Designing an antibody Fv against a DUF2789 domain protein

An acidic protein surface is awkward to bind. Its carboxylates are well hydrated, so a binder that covers them must replace the lost water with hydrogen bonds or opposite charges, while also fitting the small nonpolar patches between them. Our target, a DUF2789 domain-containing protein from Pseudomonadota, poses this problem on a largely helical face where aspartates and glutamates mix with alanines, larger aliphatic residues and a few basic ones.

Target sequence: MQNHLRTLPELFAQLGLDETPEEFVRRHAPLAPDVALEEAPFWSDAQKAFLATELARDADWAILIDRLDARLRDAPDLPMH

Starting antibody Fv: VH: QVQLVQSGAEVKKPGSSVKVSCKASGGTYRSYVISWVRQAPGQGLEWMGWIIPRFGIKNYAQKFQGRVIITADESSNTAYMELNSLKSEDTAVYYCAKLERRKSRSEERSSGRALGIWGQGTMVTVSS VL: DIVLTQTPLSLPVSLGDQASISCRSSQSILDSYGNNQLHWYLQKPGQSPKLLIYKVSDRESGVPDRFSGSGSGTDFTLKISRVEAEDLGVYFCSQVTSDIQFTFGAGTKLELK

The two are predicted to dock like this:
Amino acid sequence: MQNHLRTLPELFAQLGLDETPEEFVRRHAPLAPDVALEEAPFWSDAQKAFLATELARDADWAILIDRLDARLRDAPDLPMH
Amino acid sequence: QVQLVQSGAEVKKPGSSVKVSCKASGGTYRSYVISWVRQAPGQGLEWMGWIIPRFGIKNYAQKFQGRVIITADESSNTAYMELNSLKSEDTAVYYCAKLERRKSRSEERSSGRALGIWGQGTMVTVSS
Amino acid sequence: DIVLTQTPLSLPVSLGDQASISCRSSQSILDSYGNNQLHWYLQKPGQSPKLLIYKVSDRESGVPDRFSGSGSGTDFTLKISRVEAEDLGVYFCSQVTSDIQFTFGAGTKLELK
């Protein structure tokens, strides 16, 4: 039985992403309120299918996907200077 | 918010088929789940199956395996439910409904997964 | 298969009464996070069902606070503290599995005496 202590970096590995969750959020936040996470334009079709399936089936990754969603909507402004 | 608009009522003979449409509007391109539920006159609700229209991923209730075909046309945001070999007991209102995720206030709790948006229903009457 | 048993099937009331509707599951319906995906719908005459309460006790937006849900284990209850005319109709409990399999109770018709 998989436990729910998986991490965002592990989710990113499943998605084939090399960057850290923090770098990803900085690059893509904020996500518009009316766009579902799994439909955001920065995902590939394969990534969208994985996300949609995991969320719909309440699969092992669903809580982490919801956590990423929350970070993308509430991420701070990112002036890097 | 998404709205679901279904095709009109149909009168069918036993042994024939019916195909009900469900058009999603008021949203953009989405990877959401459309479920089909029917209700015979004066009776309860019976789940038939679901589809994720964007990807064609689907599942059928065991009772309807072999008789129901659920499809979608992503370009028109329309899902379809086809029921074959109709019998008089298939007389019902057929609903499409969208699975809604109601997010928890806590990131540690699962979202609610419920049918939050329903089409208006399509009456299908099967009689000889 | 999960069976949801609602009682009563018909619940005659006077306006202003408290109403209580029971839903019993044939087995545990906890999801993998330990939450019950037990929902309540109201179908008013001539209308589609509408979501009323989700995850046992959480009210859908716009649902008055006279509606409350509770329960644990396999026994769940919907209460209406003071029935109003717009509350009349058929109440269904429902559950959904992790594989998105839905079941519905048979319904409870809330109607005037």

Residues are numbered sequentially along each chain, not by an antibody convention. All structures and binding effects here are predicted by computation, and none has been measured. Each design makes substitutions in the running best and is compared with it. The starting Fv holds that role at first, although it has no reliably modelled position on the target.

Design 1. Heavy-chain Y29M in CDR-H1 and L99M in CDR-H3 leave predicted binding about the same. Flexible methionine replaces an aromatic residue and a branched aliphatic one. The placement of the Fv is uncertain before and after, so no contacts can be assigned, and the starting Fv remains the running best.

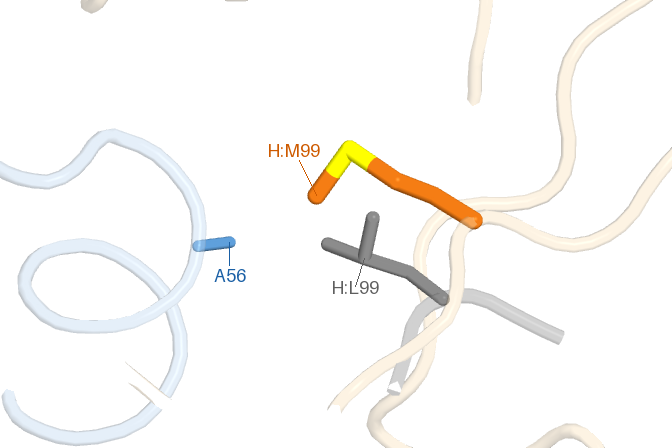
Heavy-chain L99M is shown near target Ala56, with the old side chain gray, the new one orange and target residues blue, as in all the close-ups. These views use one predicted model apiece and draw its polar contacts as dashes; the text goes by what most predictions agree on, which may be fewer bonds.

Design 2. With heavy-chain L99I and R101K in CDR-H3 and light-chain S98D in CDR-L3, predicted binding is weaker. The heavy-chain substitutions are conservative, while the aspartate adds negative charge against an acidic target. Repulsion is conceivable, but there is no dependable pose to test the idea. All three are dropped.

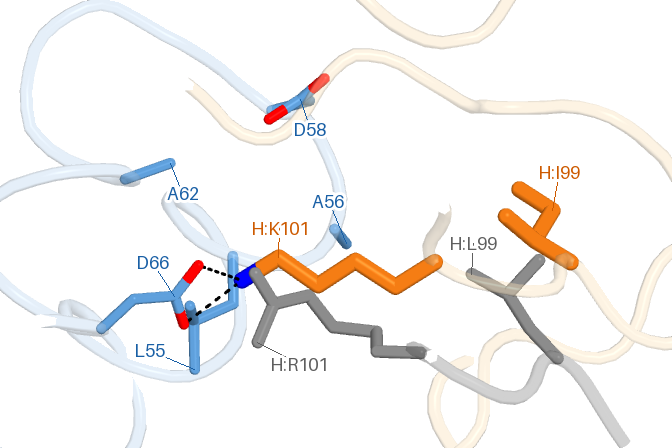
Heavy-chain R101K and L99I are shown with target Leu55, Ala56, Asp58 and Asp66.

Design 3. Heavy-chain T28Y (CDR-H1) and E107M (CDR-H3), together with light-chain D31Q (CDR-L1), make little difference to predicted binding. Removing two carboxylates might seem to suit this target, yet the Fv still finds no definite position, and the running best stands.

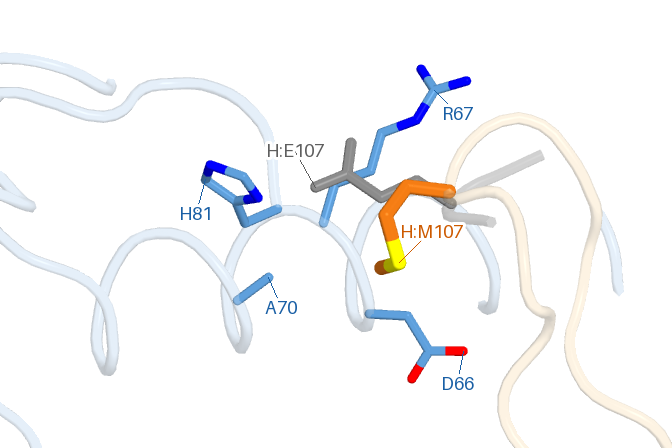
Heavy-chain E107M is shown with target Asp66, Arg67 and Ala70.

Design 4. Predicted binding is essentially unchanged by heavy-chain I52L in CDR-H2 and R101K in CDR-H3. One preserves hydrophobicity and the other positive charge. With the pose unresolved, this tolerance says little about what either position would need in a settled interface. Neither is kept.

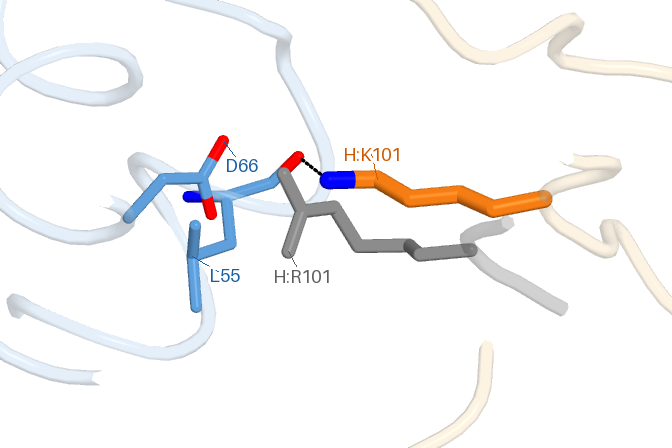
Heavy-chain R101K is shown with target Leu55 and Asp66.

Design 5. The single substitution heavy-chain R113I, in CDR-H3, weakens predicted binding. A long, positively charged hydrogen-bond donor becomes a shorter nonpolar side chain. The loss belongs to this position, though the uncertain pose leaves open whether charge, reach or loop shape is responsible. Arg113 stays.

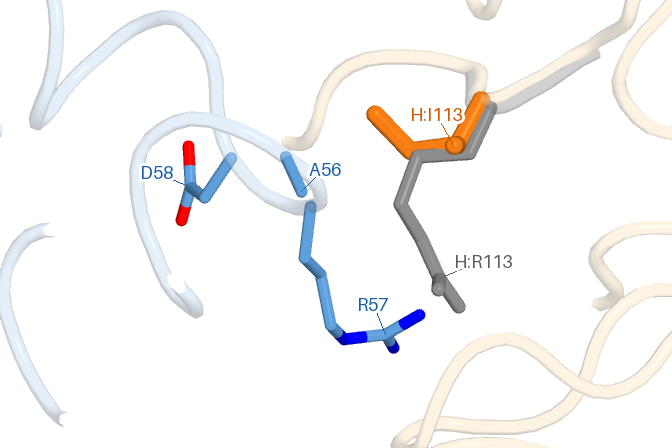
Heavy-chain R113I is shown with target Ala56, Arg57 and Asp58, the old binder overlaid on the new pose.

Design 6. Combining heavy-chain R30Y and S31E in CDR-H1 with E107Q in CDR-H3 gives weaker predicted binding. CDR-H1 loses a positive charge and gains a negative one, which could be costly near target carboxylates. No trustworthy contacts support that inference or separate the three substitutions, and the set is discarded.

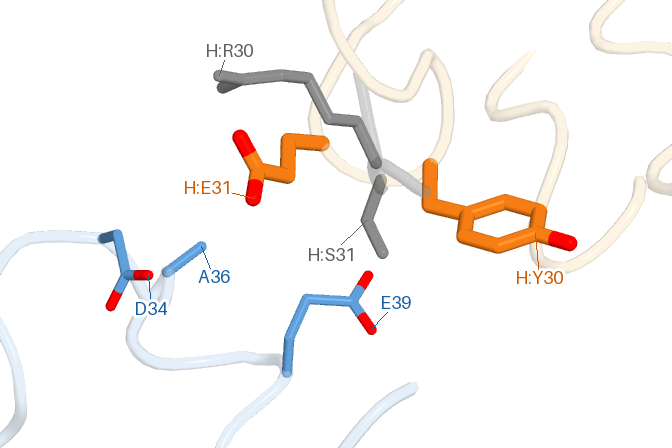
Heavy-chain S31E and R30Y are shown with target Asp34, Ala36 and Glu39, the old binder overlaid on the new pose.

Design 7. For heavy-chain F55R and I57P in CDR-H2, plus light-chain Y33W in CDR-L1, predicted binding is weaker. These exchange an aromatic ring for a charge, constrain the backbone and enlarge another ring. The model offers no firm placement to explain the result, and the running best is unchanged.

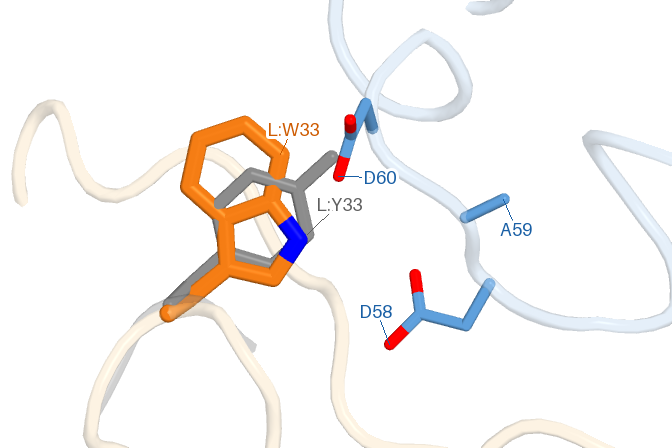
Light-chain Y33W is shown with target Asp58, Ala59 and Asp60, the old binder overlaid on the new pose.

Design 8. Heavy-chain T28L in CDR-H1 and R101N in CDR-H3 weaken predicted binding. Unlike the lysine of design 4, asparagine gives up both length and charge at position 101. That may matter, but Leu28 could also be responsible, and the pose is still undefined. Both are set aside.

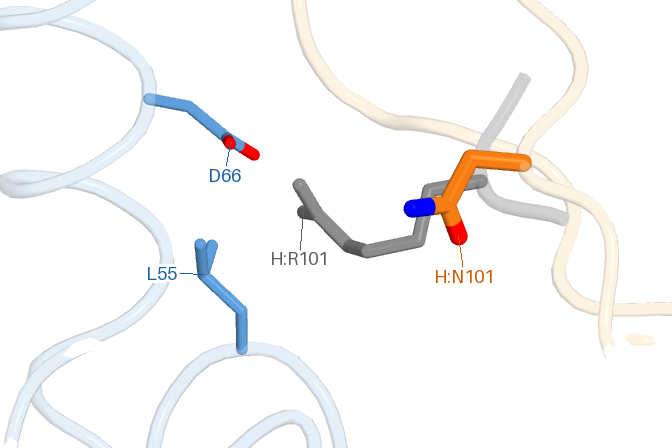
Heavy-chain R101N is shown with target Leu55 and Asp66.

Design 9. Heavy-chain Y29S in CDR-H1 and E108N in CDR-H3 make predicted binding stronger. Where there was no reliable pose, contacts can now be read: heavy-chain Ser29 grazes target Glu39, and heavy-chain Asn108 brushes target Ile63. Such light contacts hardly explain the gain. Perhaps removing a bulky ring and a negative charge lets the loops settle, but the contributions cannot be separated. This design becomes the running best.

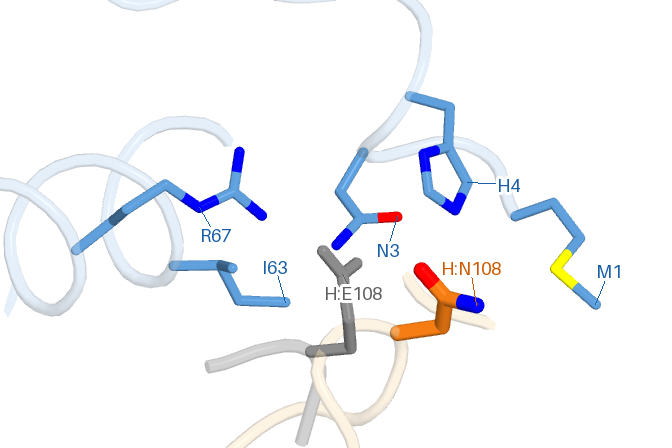
Heavy-chain E108N is shown with target Ile63 and Arg67 and the N-terminal residues Met1, Asn3 and His4.

Design 10. Predicted binding is stronger with heavy-chain R30Y in CDR-H1 and S110P and S111A in CDR-H3. Heavy-chain Arg30 bonded to target Glu39 only through its own backbone. Tyr30 keeps that bond, lies against Glu39, and uses its side chain to hydrogen-bond with the Glu39 backbone and target Lys48. At heavy-chain position 110, serine's hydrogen bond to target Asp58 gives way to proline resting on target Ile63, a sensible nonpolar pairing. Heavy-chain Ala111, like the serine before it, is peripheral.

Nearby, heavy-chain Ser31 settles against target Glu39, heavy-chain Arg54 gains a salt bridge with target Asp45, and light-chain Tyr33 shifts its hydrogen bond from the backbone of target Asp60 to the side chain. All three substitutions are carried forward and share the credit. R30Y also appeared in design 6, so its value may depend on its companions and background.

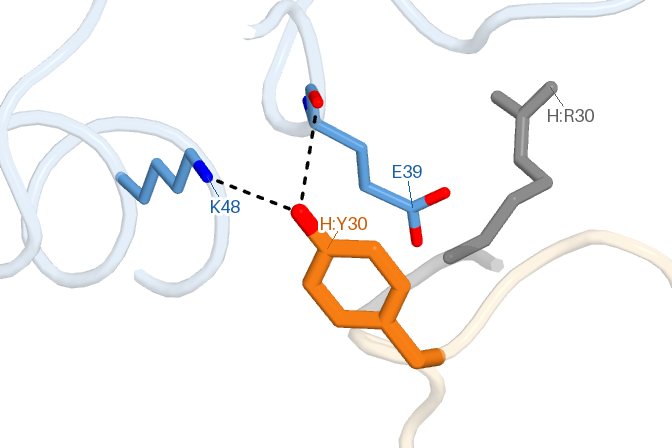
Heavy-chain R30Y is shown with target Glu39 and Lys48, the old binder overlaid on the new pose.

Design 11. Heavy-chain S31Q and P110L, with light-chain Y33W, leave predicted binding far weaker. Heavy-chain Ser31 had hydrogen-bonded to target Glu39 through both backbone and hydroxyl, heavy-chain Pro110 had met target Ile63, and light-chain Tyr33 had touched Ile63 while bonding to target Asp60. Now the pose as a whole becomes uncertain. Each replacement is larger, and tryptophan lacks tyrosine's hydroxyl, so disruption of a close fit is plausible, though no single culprit is identified. Design 10 remains the running best.

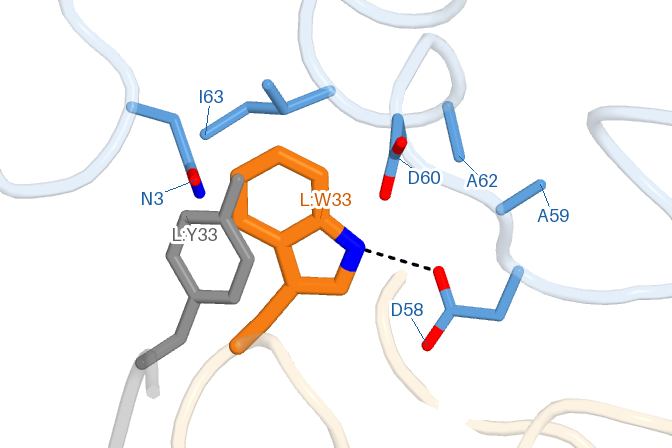
Light-chain Y33W is shown with target Asp58, Ala59, Asp60 and Ile63.

Design 12. On its own, heavy-chain E107L in CDR-H3 strengthens predicted binding. The glutamate only skimmed target Ile63, Arg67 and Ala70. Leucine nestles against target Asp66 and Arg67, its backbone hydrogen-bonds to Arg67, and heavy-chain Lys103 also comes to lie against Asp66. Charged residues have nonpolar stems, and leucine can probably cover them without bringing a carboxylate close to Asp66. Methionine here brought no gain in design 3, but with other substitutions and no settled pose. Leu107 joins the running best.

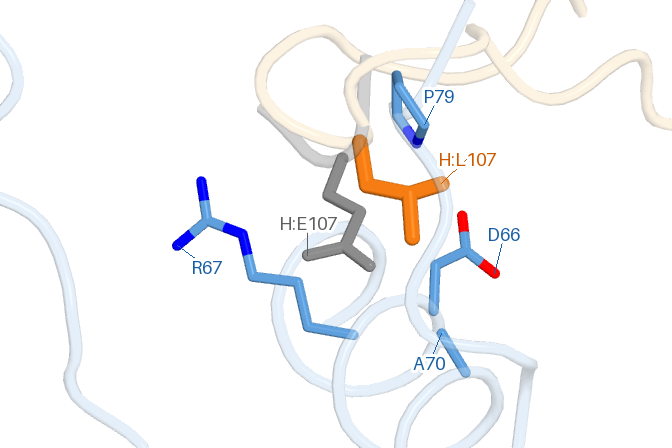
Heavy-chain E107L is shown with target Asp66, Arg67, Ala70 and Pro79.

Design 13. With heavy-chain S106G and L107Q and light-chain G34W (CDR-L1), predicted binding is much weaker. Gln107 holds none of leucine's contacts with target Asp66 and Arg67, while heavy-chain position 106 and light-chain position 34 make no lasting contact before or after. The damage spreads: heavy-chain Lys103 loses its packing against Asp66, heavy-chain Ile52 leaves target Thr53, and heavy-chain Tyr30 loses its bond to the target Glu39 backbone. This fits a preference for nonpolar bulk at 107, although adding one glycine and removing another could also reshape the loops. Nothing is kept.

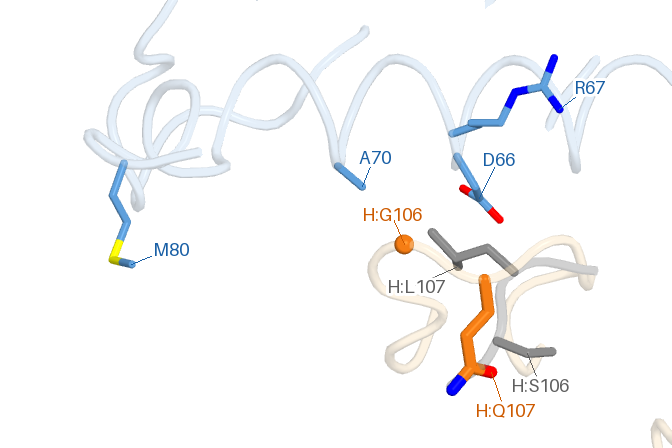
Heavy-chain L107Q and S106G are shown with target Asp66, Arg67, Ala70 and Met80.

Design 14. Heavy-chain R109K in CDR-H3 leaves predicted binding about level. Either side chain only brushes target Ile63, so the guanidinium group apparently has no special job here. Light-chain Ser32 picks up a contact with target Gln2, without evident benefit. Design 12 is still the running best.

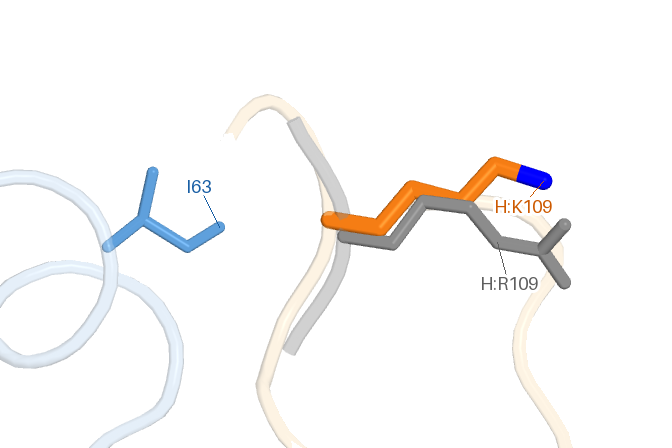
Heavy-chain R109K is shown with target Ile63.

Design 15. Pairing heavy-chain R102K with R109K, both in CDR-H3, produces no appreciable change in predicted binding. Position 102 has no persistent target contact with either residue, and 109 stays at the fringe of target Ile63. Preserving charge at the margin seems to cost little and gain little, and both arginines are retained.

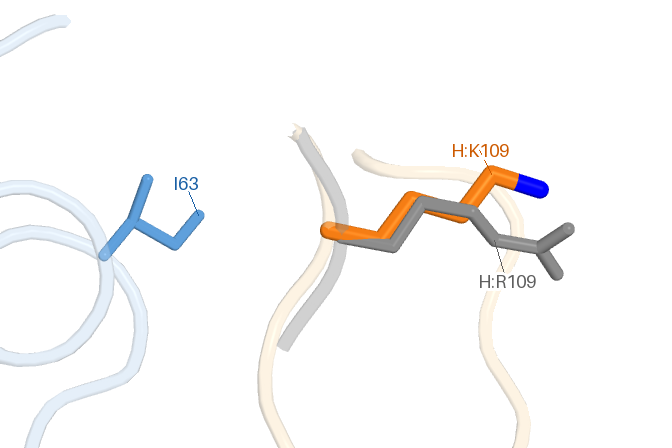
Heavy-chain Lys109, from R109K, is shown beside target Ile63.

Design 16. Predicted binding weakens with heavy-chain S29Y and S106N and light-chain D31N. In the running best, heavy-chain Ser29 hydrogen-bonds to target Glu39, whereas the restored tyrosine makes no stable contact. Heavy-chain Tyr30 also loses its hydrogen bonds with Glu39, and heavy-chain Ile52 comes away from target Thr53. The other two substituted positions stay clear of the target. Together with designs 1 and 9, this suggests that a small hydroxyl residue suits position 29 better than a large side chain, though it is never varied alone. The substitutions are dropped.

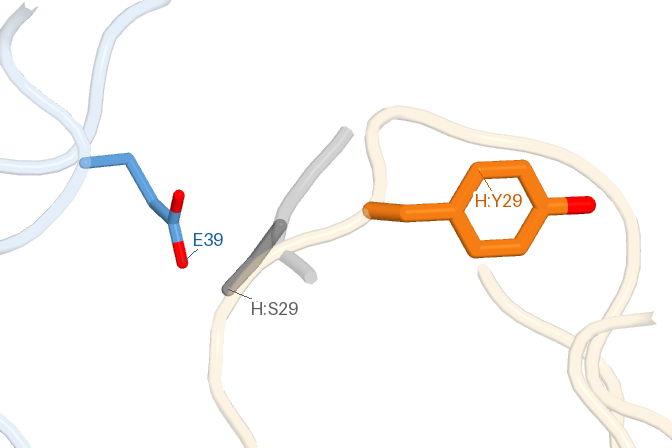
Heavy-chain S29Y is shown with target Glu39.

Design 17. Heavy-chain S104P in CDR-H3, with light-chain T97D and S98L in CDR-L3, gives stronger predicted binding. Light-chain Ser98 only grazed target Arg57 and Asp58, while Leu98 hydrogen-bonds to Arg57 through its backbone. Heavy-chain position 104 and light-chain position 97 have no sustained contact before or after, and heavy-chain Leu107 gives up its packing against target Asp66. Since the new bond does not use leucine's side chain, the gain may reflect loop positioning, to which any of the three could contribute. This becomes the running best.

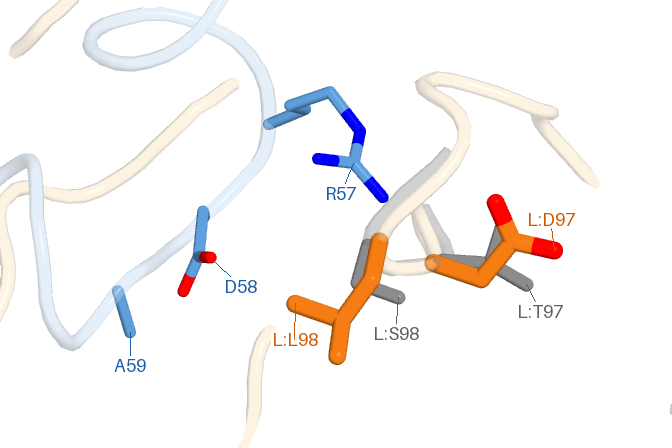
Light-chain S98L and T97D are shown with target Arg57, Asp58 and Ala59.

Design 18. Heavy-chain Y30E alone makes predicted binding weaker. Glutamate keeps the bond from its own backbone to target Glu39, but loses tyrosine's packing there and its hydrogen bonds to the Glu39 backbone and target Lys48. Heavy-chain Leu107 regains contact with target Asp66, which does not compensate. A carboxylate might be expected to pair with Lys48, but no salt bridge appears, and Glu39 may repel it. Tyr30 stays.

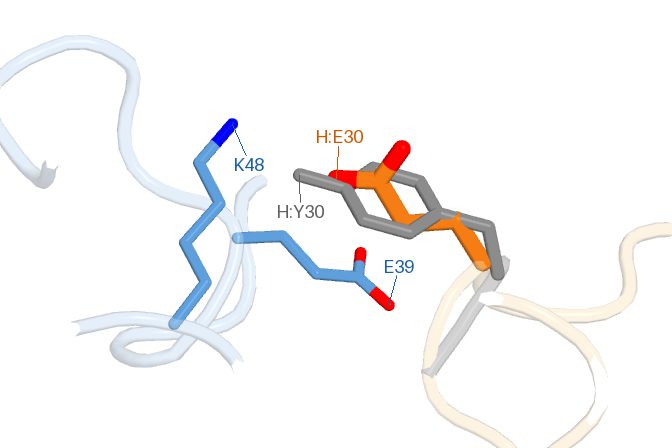
Heavy-chain Y30E is shown with target Glu39 and Lys48.

The best design overall is design 17, with a confidently modelled interface and far stronger predicted binding than the starting Fv. It carries heavy-chain Y29S, R30Y, S104P, E107L, E108N, S110P and S111A, and light-chain T97D and S98L.

Final antibody Fv: VH: QVQLVQSGAEVKKPGSSVKVSCKASGGTSYSYVISWVRQAPGQGLEWMGWIIPRFGIKNYAQKFQGRVIITADESSNTAYMELNSLKSEDTAVYYCAKLERRKPRSLNRPAGRALGIWGQGTMVTVSS VL: DIVLTQTPLSLPVSLGDQASISCRSSQSILDSYGNNQLHWYLQKPGQSPKLLIYKVSDRESGVPDRFSGSGSGTDFTLKISRVEAEDLGVYFCSQVDLDIQFTFGAGTKLELK

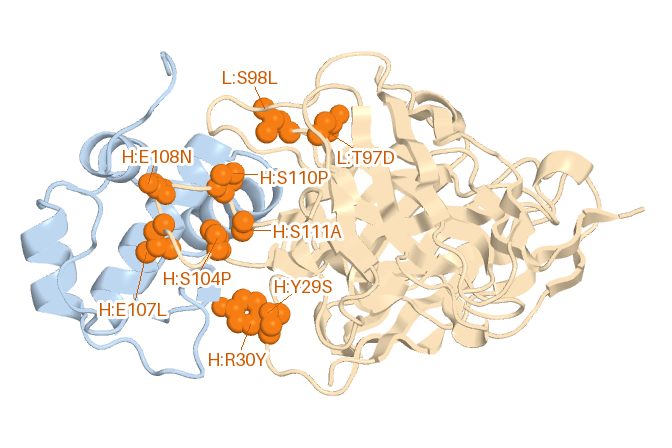
The whole final complex is shown with the target pale blue, the binder pale orange and side chains that differ from the start as orange spheres.

What does this target want from a binder? Around target Glu39, the predictions favor small hydroxyl residues at heavy-chain 29 and 31, flanking a Tyr30 that supplies a ring for packing and a hydroxyl for target Lys48. Beside target Arg67 and Met80, they favor a nonpolar residue such as heavy-chain Leu107. The preferences at 30 and 107 are supported by single substitutions, as is keeping heavy-chain Arg113, which in the final model lies against target Ala56 and bonds to its backbone.

Elsewhere the evidence comes mainly from modelled contacts. Nonpolar side chains cover the exposed helical surface: heavy-chain Ile52 meets target Ala52 and Thr53, heavy-chain Phe55 meets target Lys48 and Ala49, and heavy-chain Leu99 and light-chain Ile100 meet target Ala56. Heavy-chain Pro110 and light-chain Tyr33 share target Ile63, with the tyrosine also bonding to target Asp60. Opposite charges pair specifically, heavy-chain Arg54, Arg101 and Lys103 with target Asp45, Asp66 and Asp69 respectively. Light-chain Asp99 pairs with target Arg57, which the backbone of light-chain Leu98 also holds.

The predictions argue against glutamate at heavy-chain 30 or 107 and isoleucine at heavy-chain 113. More tentatively, they disfavor glutamine at heavy-chain 107 and added bulk at heavy-chain 29, 31 and 110 or light-chain 33. They favor charges placed where a partner is within reach, with close packing and hydrogen bonds in between.